Designing a Minibinder Against a Fungal DUF336 Protein

The target was a DUF336-domain-containing protein from the fungal group Dikarya, and the sequence used may represent a single domain of it.

Target sequence: MATRSVPNLSSEAAAVAANAAQEKAKSMGIDFNIAIVDASLYLLHFVRMPNAKLTSIDISINKAFTAAGHRVPTATYSTGTKNFLPGGPGYGIHNSNGGRFTLIGGGVPVQIDGQVVGAIGVSTGTPAQDVEVAQAGVDAINAWIKRREGSKL

The site combined helical residues (Ile59, Ser78, His94, Asn95 and Pro127) with loop residues (Lys53, Thr55, Lys82, Leu85, Pro86, Gly87, Tyr91, Gly99, Phe101, Thr102, Leu103, Ile104 and Thr126). It thus offered a mixture of nonpolar surface, polar groups and positive charge.

The starting binder, 69 residues long, could not be placed on the target with confidence.

Starting sequence: SFYYNLGRRAKNMNRKQLIEVARFVDEQGELSHLGVTLEEVKKDYTDEQIVYLIRLTIKDHHGINLLNQ

Modelled complex:
């Protein structure tokens, strides 16, 4: 076979995730930028809650990009080894992809059936708060899938 | 802006000054999310690595990219 199929997160699922992420953000009393990309790294959905930091709009998009592209949470790089510091063998990765590679937590991949199909990137809070909001979106996608599966039974 | 000037000046700071900036960043909760403690920074990090950590937090929390300057 010269081609293969690659599952991509749908726009409908991205909207479900964005709504759940916003509900989580409201419960925390913080406004965030929330970005969702598919496995092809294209932006599916973006929400700027009114008081989110304007300077973190691109950061949220780049967190989603990084998490989907490297298929790991961006926190993986922020808990870091010296590998990505000056003198380390991976130093300079922050310049990859035109400077879009993000080393700080808040980007979380969306996995369905063990495959990364997209990611959610959140910014404005601490990286831990950003991850909480992103994870609420991921959890909502998984709950939505389970409800649709249950209704078919 | 405060963070722009802090990040620019970090490259010319001595180790004592860099440790005080790292303490300030840690007090904002921004250092621990890189998987490092202030104690590790004081003990095991070079001045160049501390400048990088400071600038990385400024980029990822405040949107100002000084990493290549």
């Amino acid at each position: 076979m010269a081609t293969r199929s690659v599952p991509n997160l749908s726009s409908e699922a991205a909207a479900v995730a964005a709504n759940a992420a916003q509900e989580k953000a409201k419960s925390m009393g913080i406004d965030f930028n929330i970005a969702i990309v598919d496995a092809s790294l294209y932006l599916l959905h973006f929400v700027r809650m009114p008081n989110a930091k304007l300077t973190s709009i691109d950061i949220s998009i780049n967190k989603a990009f990084t998490a989907a592209g490297h298929r790991v949470p961006t926190a993986t790089y922020s808990t870091g080894t010296k590998n990505f510091l000056p003198g380390g063998p991976g130093y300079g990765i922050h310049n990859s992809n035109g400077g879009r590679f993000t080393l700080i937590g808040g980007g979380v991949p969306v996995q369905i059936d063990g495959q990364v199909v997209g990611a959610i990137g959140v910014s404005t809070g601490t990286p831990a708060q950003d991850v909480e909001v992103a994870q609420a979106g991921v959890d909502a996608i998984n709950a939505w899938i389970k409800r649709r599966e249950g209704s078919k039974l | 802006s405060f963070y722009y000037n802090l990040g620019r000046r970090a490259k010319n700071m001595n180790r004592k000054q860099l440790i005080e900036v790292a303490r300030f960043v840690d007090e904002q909760g921004e250092l621990s999310h890189l998987g490092v403690t202030l104690e590790e920074v004081k003990k095991d990090y070079t001045d160049e690595q501390i400048v990088y950590l400071i600038r990385l937090t400024i980029k990822d929390h405040h949107g100002i990219n000084l990493l290549n300057q």

Every structure and binding effect described here was computed rather than measured. Each candidate was made from, and compared with, the best design up to that point, called the reference. All substitutions were in the binder.

1. As a result of changing Gly35 to Thr, predicted affinity held about level. The threonine, in a binder loop, packed against target Ser78 and hydrogen-bonded to it, whereas the glycine version had no reliable placement. Two small hydroxyl-bearing residues are natural partners, but this pairing brought no clear benefit, and the starting design remained the reference.

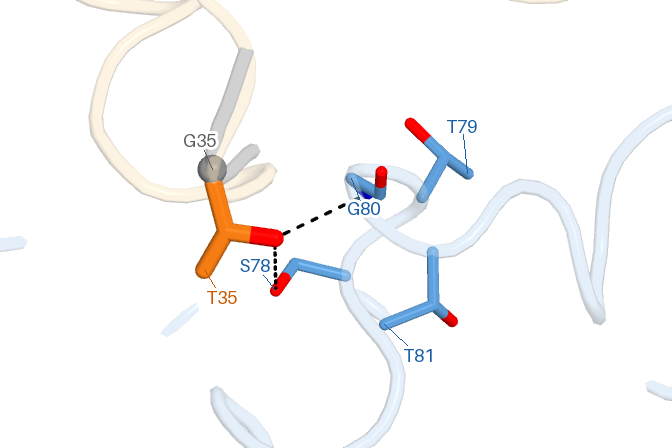
Gly35 to Thr near target Ser78 and Thr79, with the old side chain in gray, the new one in orange and target residues in blue. Each close-up shows one of several predicted models, with close polar atoms joined by dashes; the text counts only contacts that most of the models share.

2. After substitution of Asp44 to Leu, the binder showed a large predicted gain in affinity over the reference. The complex now had a defined arrangement, yet Leu44, in the fourth helix, made no consistent contact with the target. The benefit was therefore probably indirect: leucine favors helices more than aspartate does and may have steadied the binder's fold. This candidate became the reference.

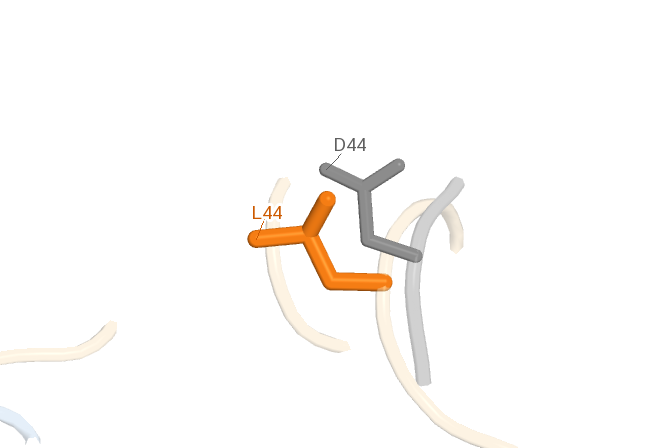
Asp44 to Leu, with the old binder superimposed on the new pose and no target residue close enough to be drawn.

3. The candidate carrying His62 to Val behaved in the model as a severely compromised binder. His62, in the fifth helix, had only grazed target Lys53, Thr55 and Ile59, but with valine the binder could no longer be positioned reliably. Such light contacts did not account for so large an effect, and the histidine was kept.

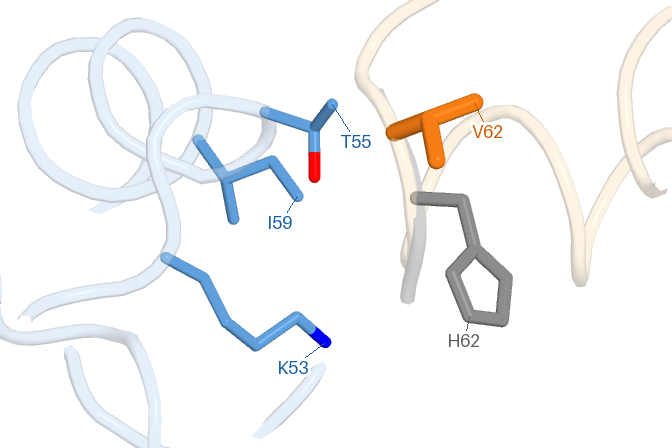
His62 to Val near target Lys53, Thr55 and Ile59, with the variant superimposed on the earlier design's pose.

4. Had the binder taken on Asp60 to Glu, the expected result would have been a loss of binding. Asp60, also in the fifth helix, had rested against target Ile104. The longer glutamate kept that contact, reached target His94 and Thr102, and hydrogen-bonded to the backbone of Leu103 and Ile104, while binder Lys59 settled against target Gly99. These added contacts left the loss unexplained, a reminder that a busier interface need not be a better one. Asp60 stayed.

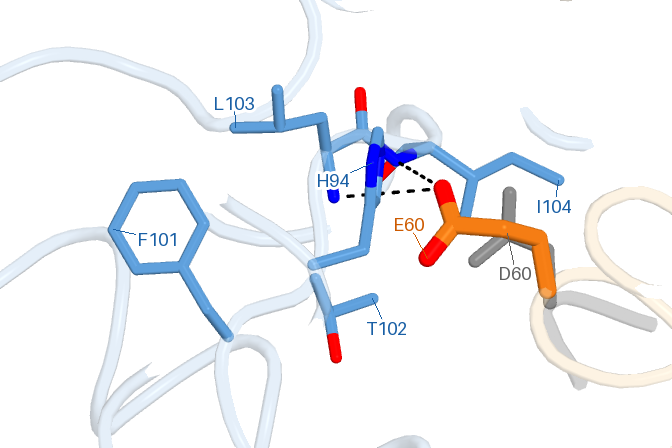
Asp60 to Glu beside target His94, Thr102, Leu103 and Ile104.

5. With Leu53 changed to Phe, predicted affinity fell sharply. Binder Leu53 had packed from the fifth helix against target Leu85, and the phenylalanine candidate had no dependable pose. Both side chains are hydrophobic, so the likely difficulty was fitting a larger, rigid ring into a space suited to an aliphatic group. The reference was unchanged.

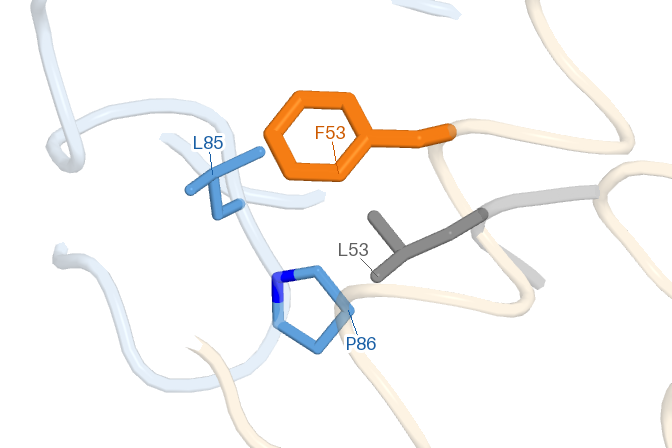
Leu53 to Phe beside target Leu85 and Pro86.

6. Following the change of His62 to Thr, the binder showed a large computed loss in affinity relative to the reference. As with valine, the light touch on target Lys53, Thr55 and Ile59 gave way to an uncertain placement. Threonine resembles valine in shape but carries a hydroxyl, so polarity alone was apparently insufficient, and the reach or ring of histidine may have mattered. His62 was again retained.

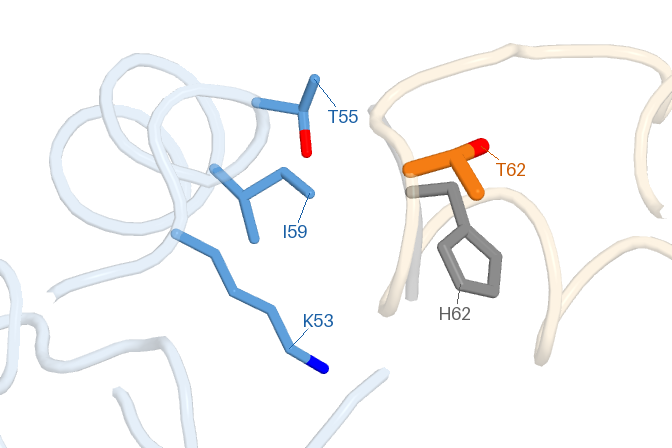
His62 to Thr near target Lys53, Thr55 and Ile59.

7. The His61 to Leu candidate was predicted to be a weaker binder. In the fifth helix, His61 had packed against target Ile104 and made a backbone hydrogen bond to target Lys53. Leucine preserved the packing but not the bond, and binder Tyr45 parted from target Pro86. Since a backbone bond depends on how the chain lies, a small shift in position may have been responsible. The substitution was set aside.

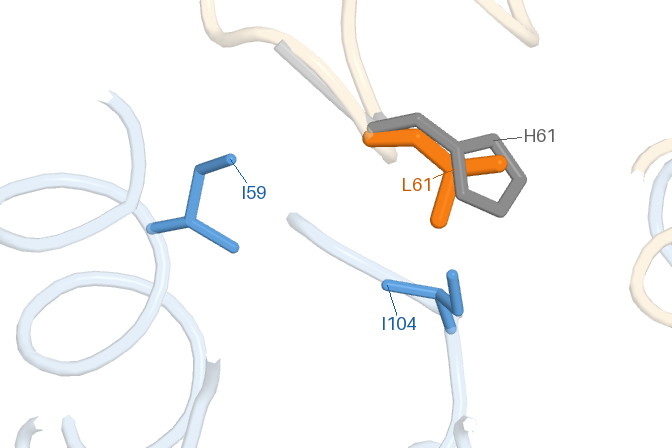
His61 to Leu near target Ile59 and Ile104.

8. Were Asp60 to Arg adopted, the predicted consequence would be a major loss of binding. Where aspartate had lain against target Ile104, arginine left the binder without a credible pose. It both lengthened the side chain and reversed its charge, either of which could have been unwelcome at a site bearing lysines. The reference stood.

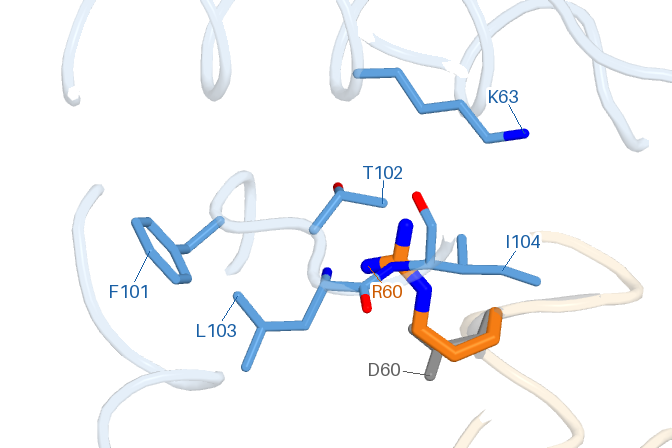
Asp60 to Arg near target Lys63, Thr102, Leu103 and Ile104, with the variant superimposed on the earlier design's pose.

9. As a result of combining Leu56 to Ser with Asp60 to Leu, modelled affinity decreased greatly. These fifth-helix residues had packed against target His94 and Ile104, respectively, and the candidate could not be confidently placed. One substitution removed nonpolar bulk and the other removed a carboxylate, but their effects could not be separated. Neither was kept.

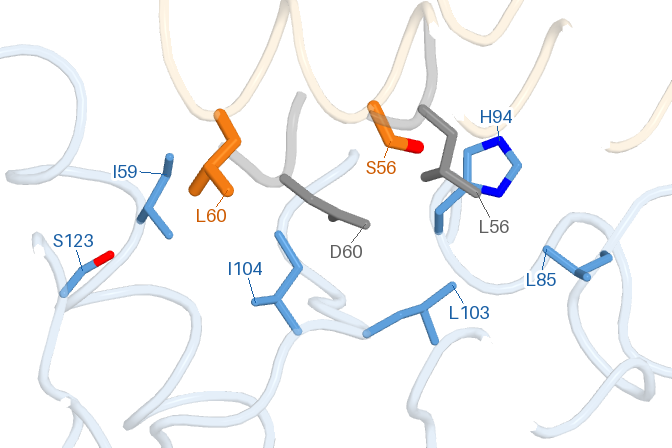
Leu56 to Ser and Asp60 to Leu near target His94, Leu103 and Ile104.

10. After substitution of Tyr52 to Asn, the binder showed a steep predicted loss in affinity. Asparagine, in the fifth helix, still packed against target Pro86 and Tyr91, as tyrosine had. Elsewhere, binder Leu56 gained contact with target Leu103, and binder Tyr45 lost Pro86. These modest changes offered no clear explanation, and the candidate was discarded.

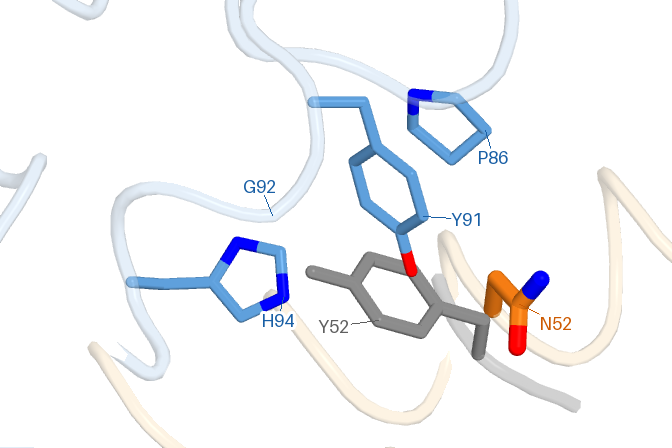
Tyr52 to Asn beside target Pro86 and Tyr91.

11. The candidate pairing Tyr52 to Asp with His61 to Ile behaved computationally as an improved binder. Asp52 kept the packing on target Pro86 and Tyr91 and added a hydrogen bond to Tyr91, whose hydroxyl is a good partner for a carboxylate. Ile61 gave up target Ile104 but, unlike leucine, preserved the backbone bond to target Lys53. Binder His33 moved from Ile104 to target Pro127, binder Leu56 and Lys59 gained target Leu103 and Gly99, respectively, and binder Tyr45 left Pro86. Neither substitution was tested alone, so the credit belonged to the pair, and both entered the reference.

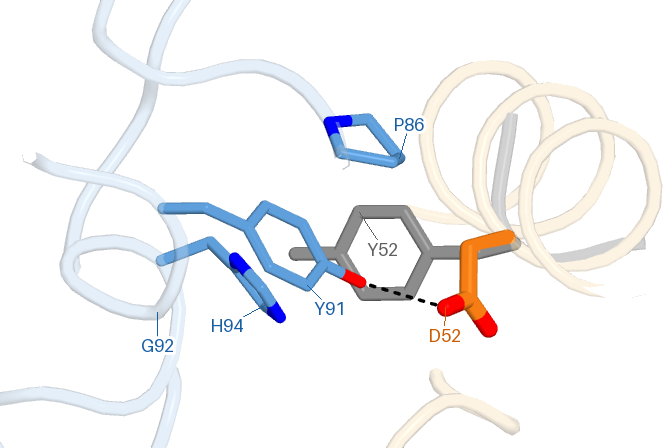
Tyr52 to Asp beside target Pro86, Tyr91 and His94.

12. Had the binder taken on His33 to Asn, a large loss of binding would have been expected. Both residues packed from the third helix against target Pro127, but contacts changed farther away. Binder Val36 gained target Lys82 and Leu85, and binder Tyr45 regained Pro86. Meanwhile, binder Leu53 lost target Leu85, binder Asp60 lost target Thr102, and binder Ile61 lost its backbone bond to target Lys53. The smaller amide may have let the binder tilt and loosen its fifth helix, and His33 was kept.

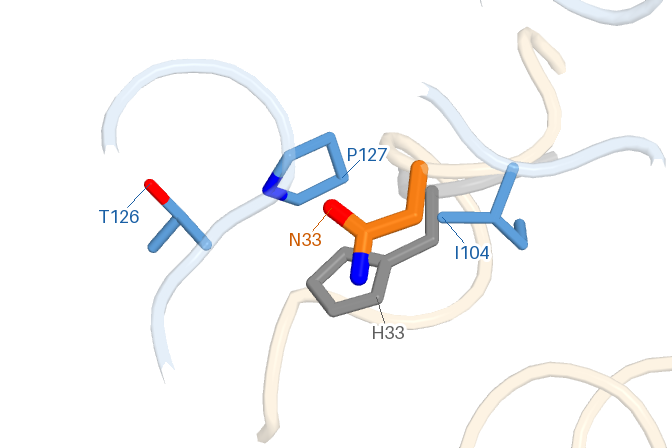
His33 to Asn near target Ile104, Thr126 and Pro127.

13. With Leu56 changed to Gly and Asp60 to Glu, predicted affinity dropped steeply. Leu56 had packed against target His94 and Leu103, whereas glycine scarcely reached His94. Glu60 kept target Thr102 and the bond to the Leu103 backbone, but packed on Leu103 instead of Ile104. Despite a few new contacts elsewhere, binder Leu34 and Leu53 lost target Leu85, and binder Asp52 lost its bond to target Tyr91. Glycine removes packing surface and destabilizes helices, but glutamate alone had been unfavorable in an earlier reference, so both may have contributed. Neither was carried forward.

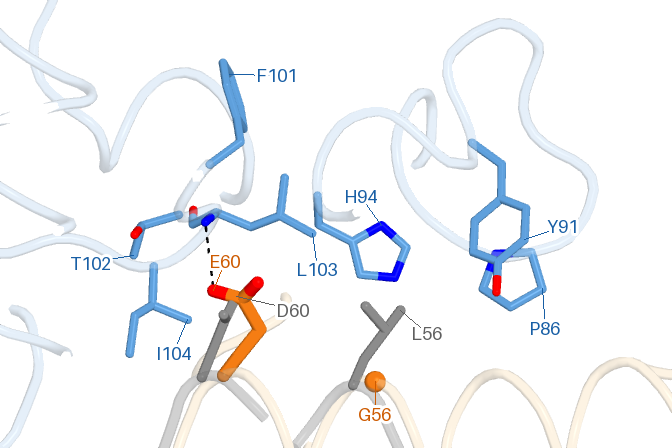
Leu56 to Gly and Asp60 to Glu near target His94, Thr102, Leu103 and Ile104.

14. Following the change of Gly35 to Tyr, the binder showed a large modelled loss in affinity relative to the reference. Tyrosine kept glycine's backbone hydrogen bond to target Lys82 and added packing on target Ser78 and Thr79. However, binder Asp60 lost target Thr102, and binder Ile61 lost its backbone bond to target Lys53. The smaller threonine had been neutral in the starting design, so the bulky ring may have levered the binder out of position. Gly35 remained.

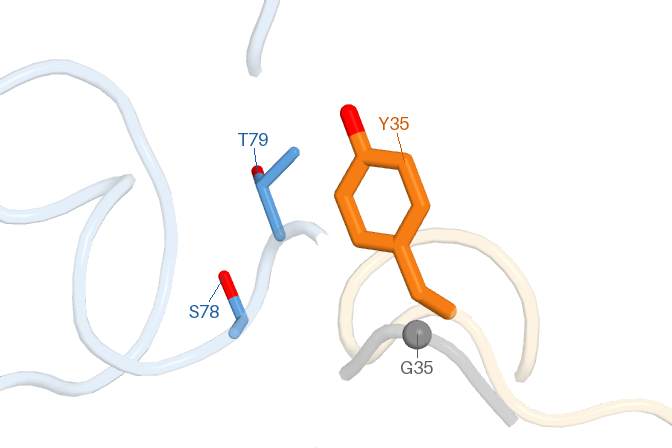
Gly35 to Tyr beside target Ser78 and Thr79.

15. The Lys59 to Leu candidate was predicted to be a much poorer binder. From the fifth helix, Lys59 had packed on target Gly99 and hydrogen-bonded to the backbone of Gly99 and Phe101, whereas leucine only brushed target Ile59. Binder Asp60 also lost target Thr102 and its bond to the Leu103 backbone, and binder Ile61 lost its bond to target Lys53. Lysine's amino group can donate hydrogen bonds to backbone carbonyls, as leucine's side chain cannot, and probably anchored this stretch of helix. The lysine was retained.

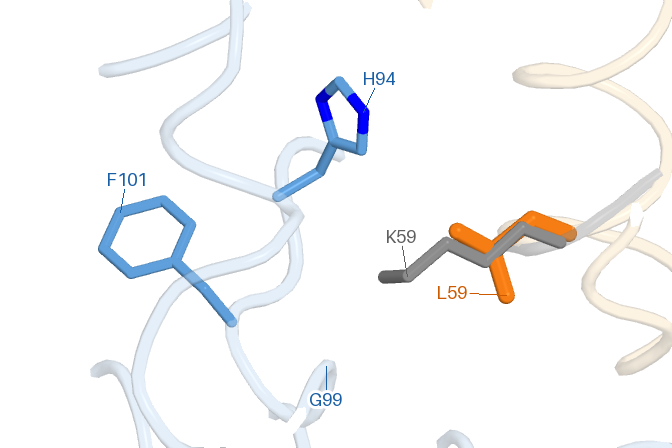
Lys59 to Leu near target His94, Gly99 and Phe101.

16. Were the binder to take on Leu53 to Ile, the predicted result would be an improvement in binding. Leucine had packed against target Leu85 and Pro86, while isoleucine touched only Pro86. Binder Val36 took up Leu85, binder His33 regained target Ile104, and binder Asp52 released Pro86. In contrast to phenylalanine, isoleucine changed shape without adding volume, which may have allowed its neighbors to seat better. This candidate became the reference.

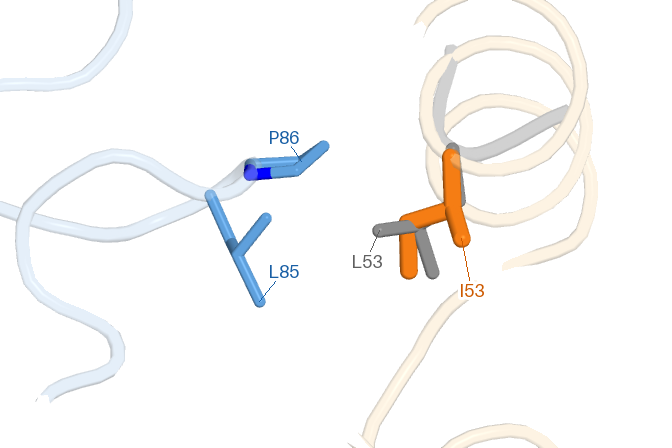
Leu53 to Ile beside target Leu85 and Pro86.

That candidate was the best overall, carrying Asp44 to Leu, Tyr52 to Asp, Leu53 to Ile and His61 to Ile. It was predicted to bind far better than the starting design, through a confidently modelled interface.

Final sequence: SFYYNLGRRAKNMNRKQLIEVARFVDEQGELSHLGVTLEEVKKLYTDEQIVDIIRLTIKDIHGINLLNQ

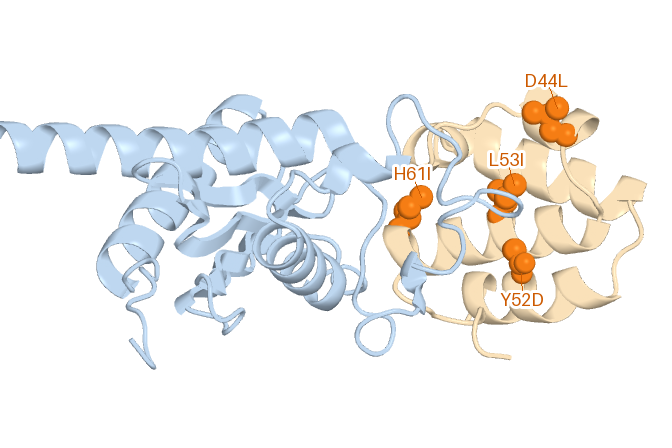
The final complex, with the target in pale blue, the binder in pale orange and the side chains that differ from the start as orange spheres.

For this target, the predictions favored a fifth helix that combined aliphatic packing with well-placed polar groups. Binder Ile53 lay on target Pro86, and binder Leu56 on target His94 and Leu103. Binder Lys59 bonded to the backbone of target Gly99 and Phe101, and the short, acidic binder Asp60 to that of Leu103. Binder Asp52 engaged target Tyr91 and was favored together with binder Ile61, which, like binder His62, hydrogen-bonded to target Lys53.

Outside that helix, the favored design set binder His33 against target Ser78, Ile104 and Pro127, and the nonpolar binder Leu34 and Val36 against target Leu85. Target Lys82 took a backbone bond from binder Gly35 and a salt bridge from binder Glu40. Leucine was preferred to aspartate at binder position 44, despite having no regular target partner.

The predictions disfavored aromatic bulk at binder positions 35 and 53, longer side chains at 60, asparagine at 33 or 52, leucine at 59 or 61, and valine or threonine at 62. Shrinking Leu56 was also unfavorable, although it was tried only alongside changes at position 60.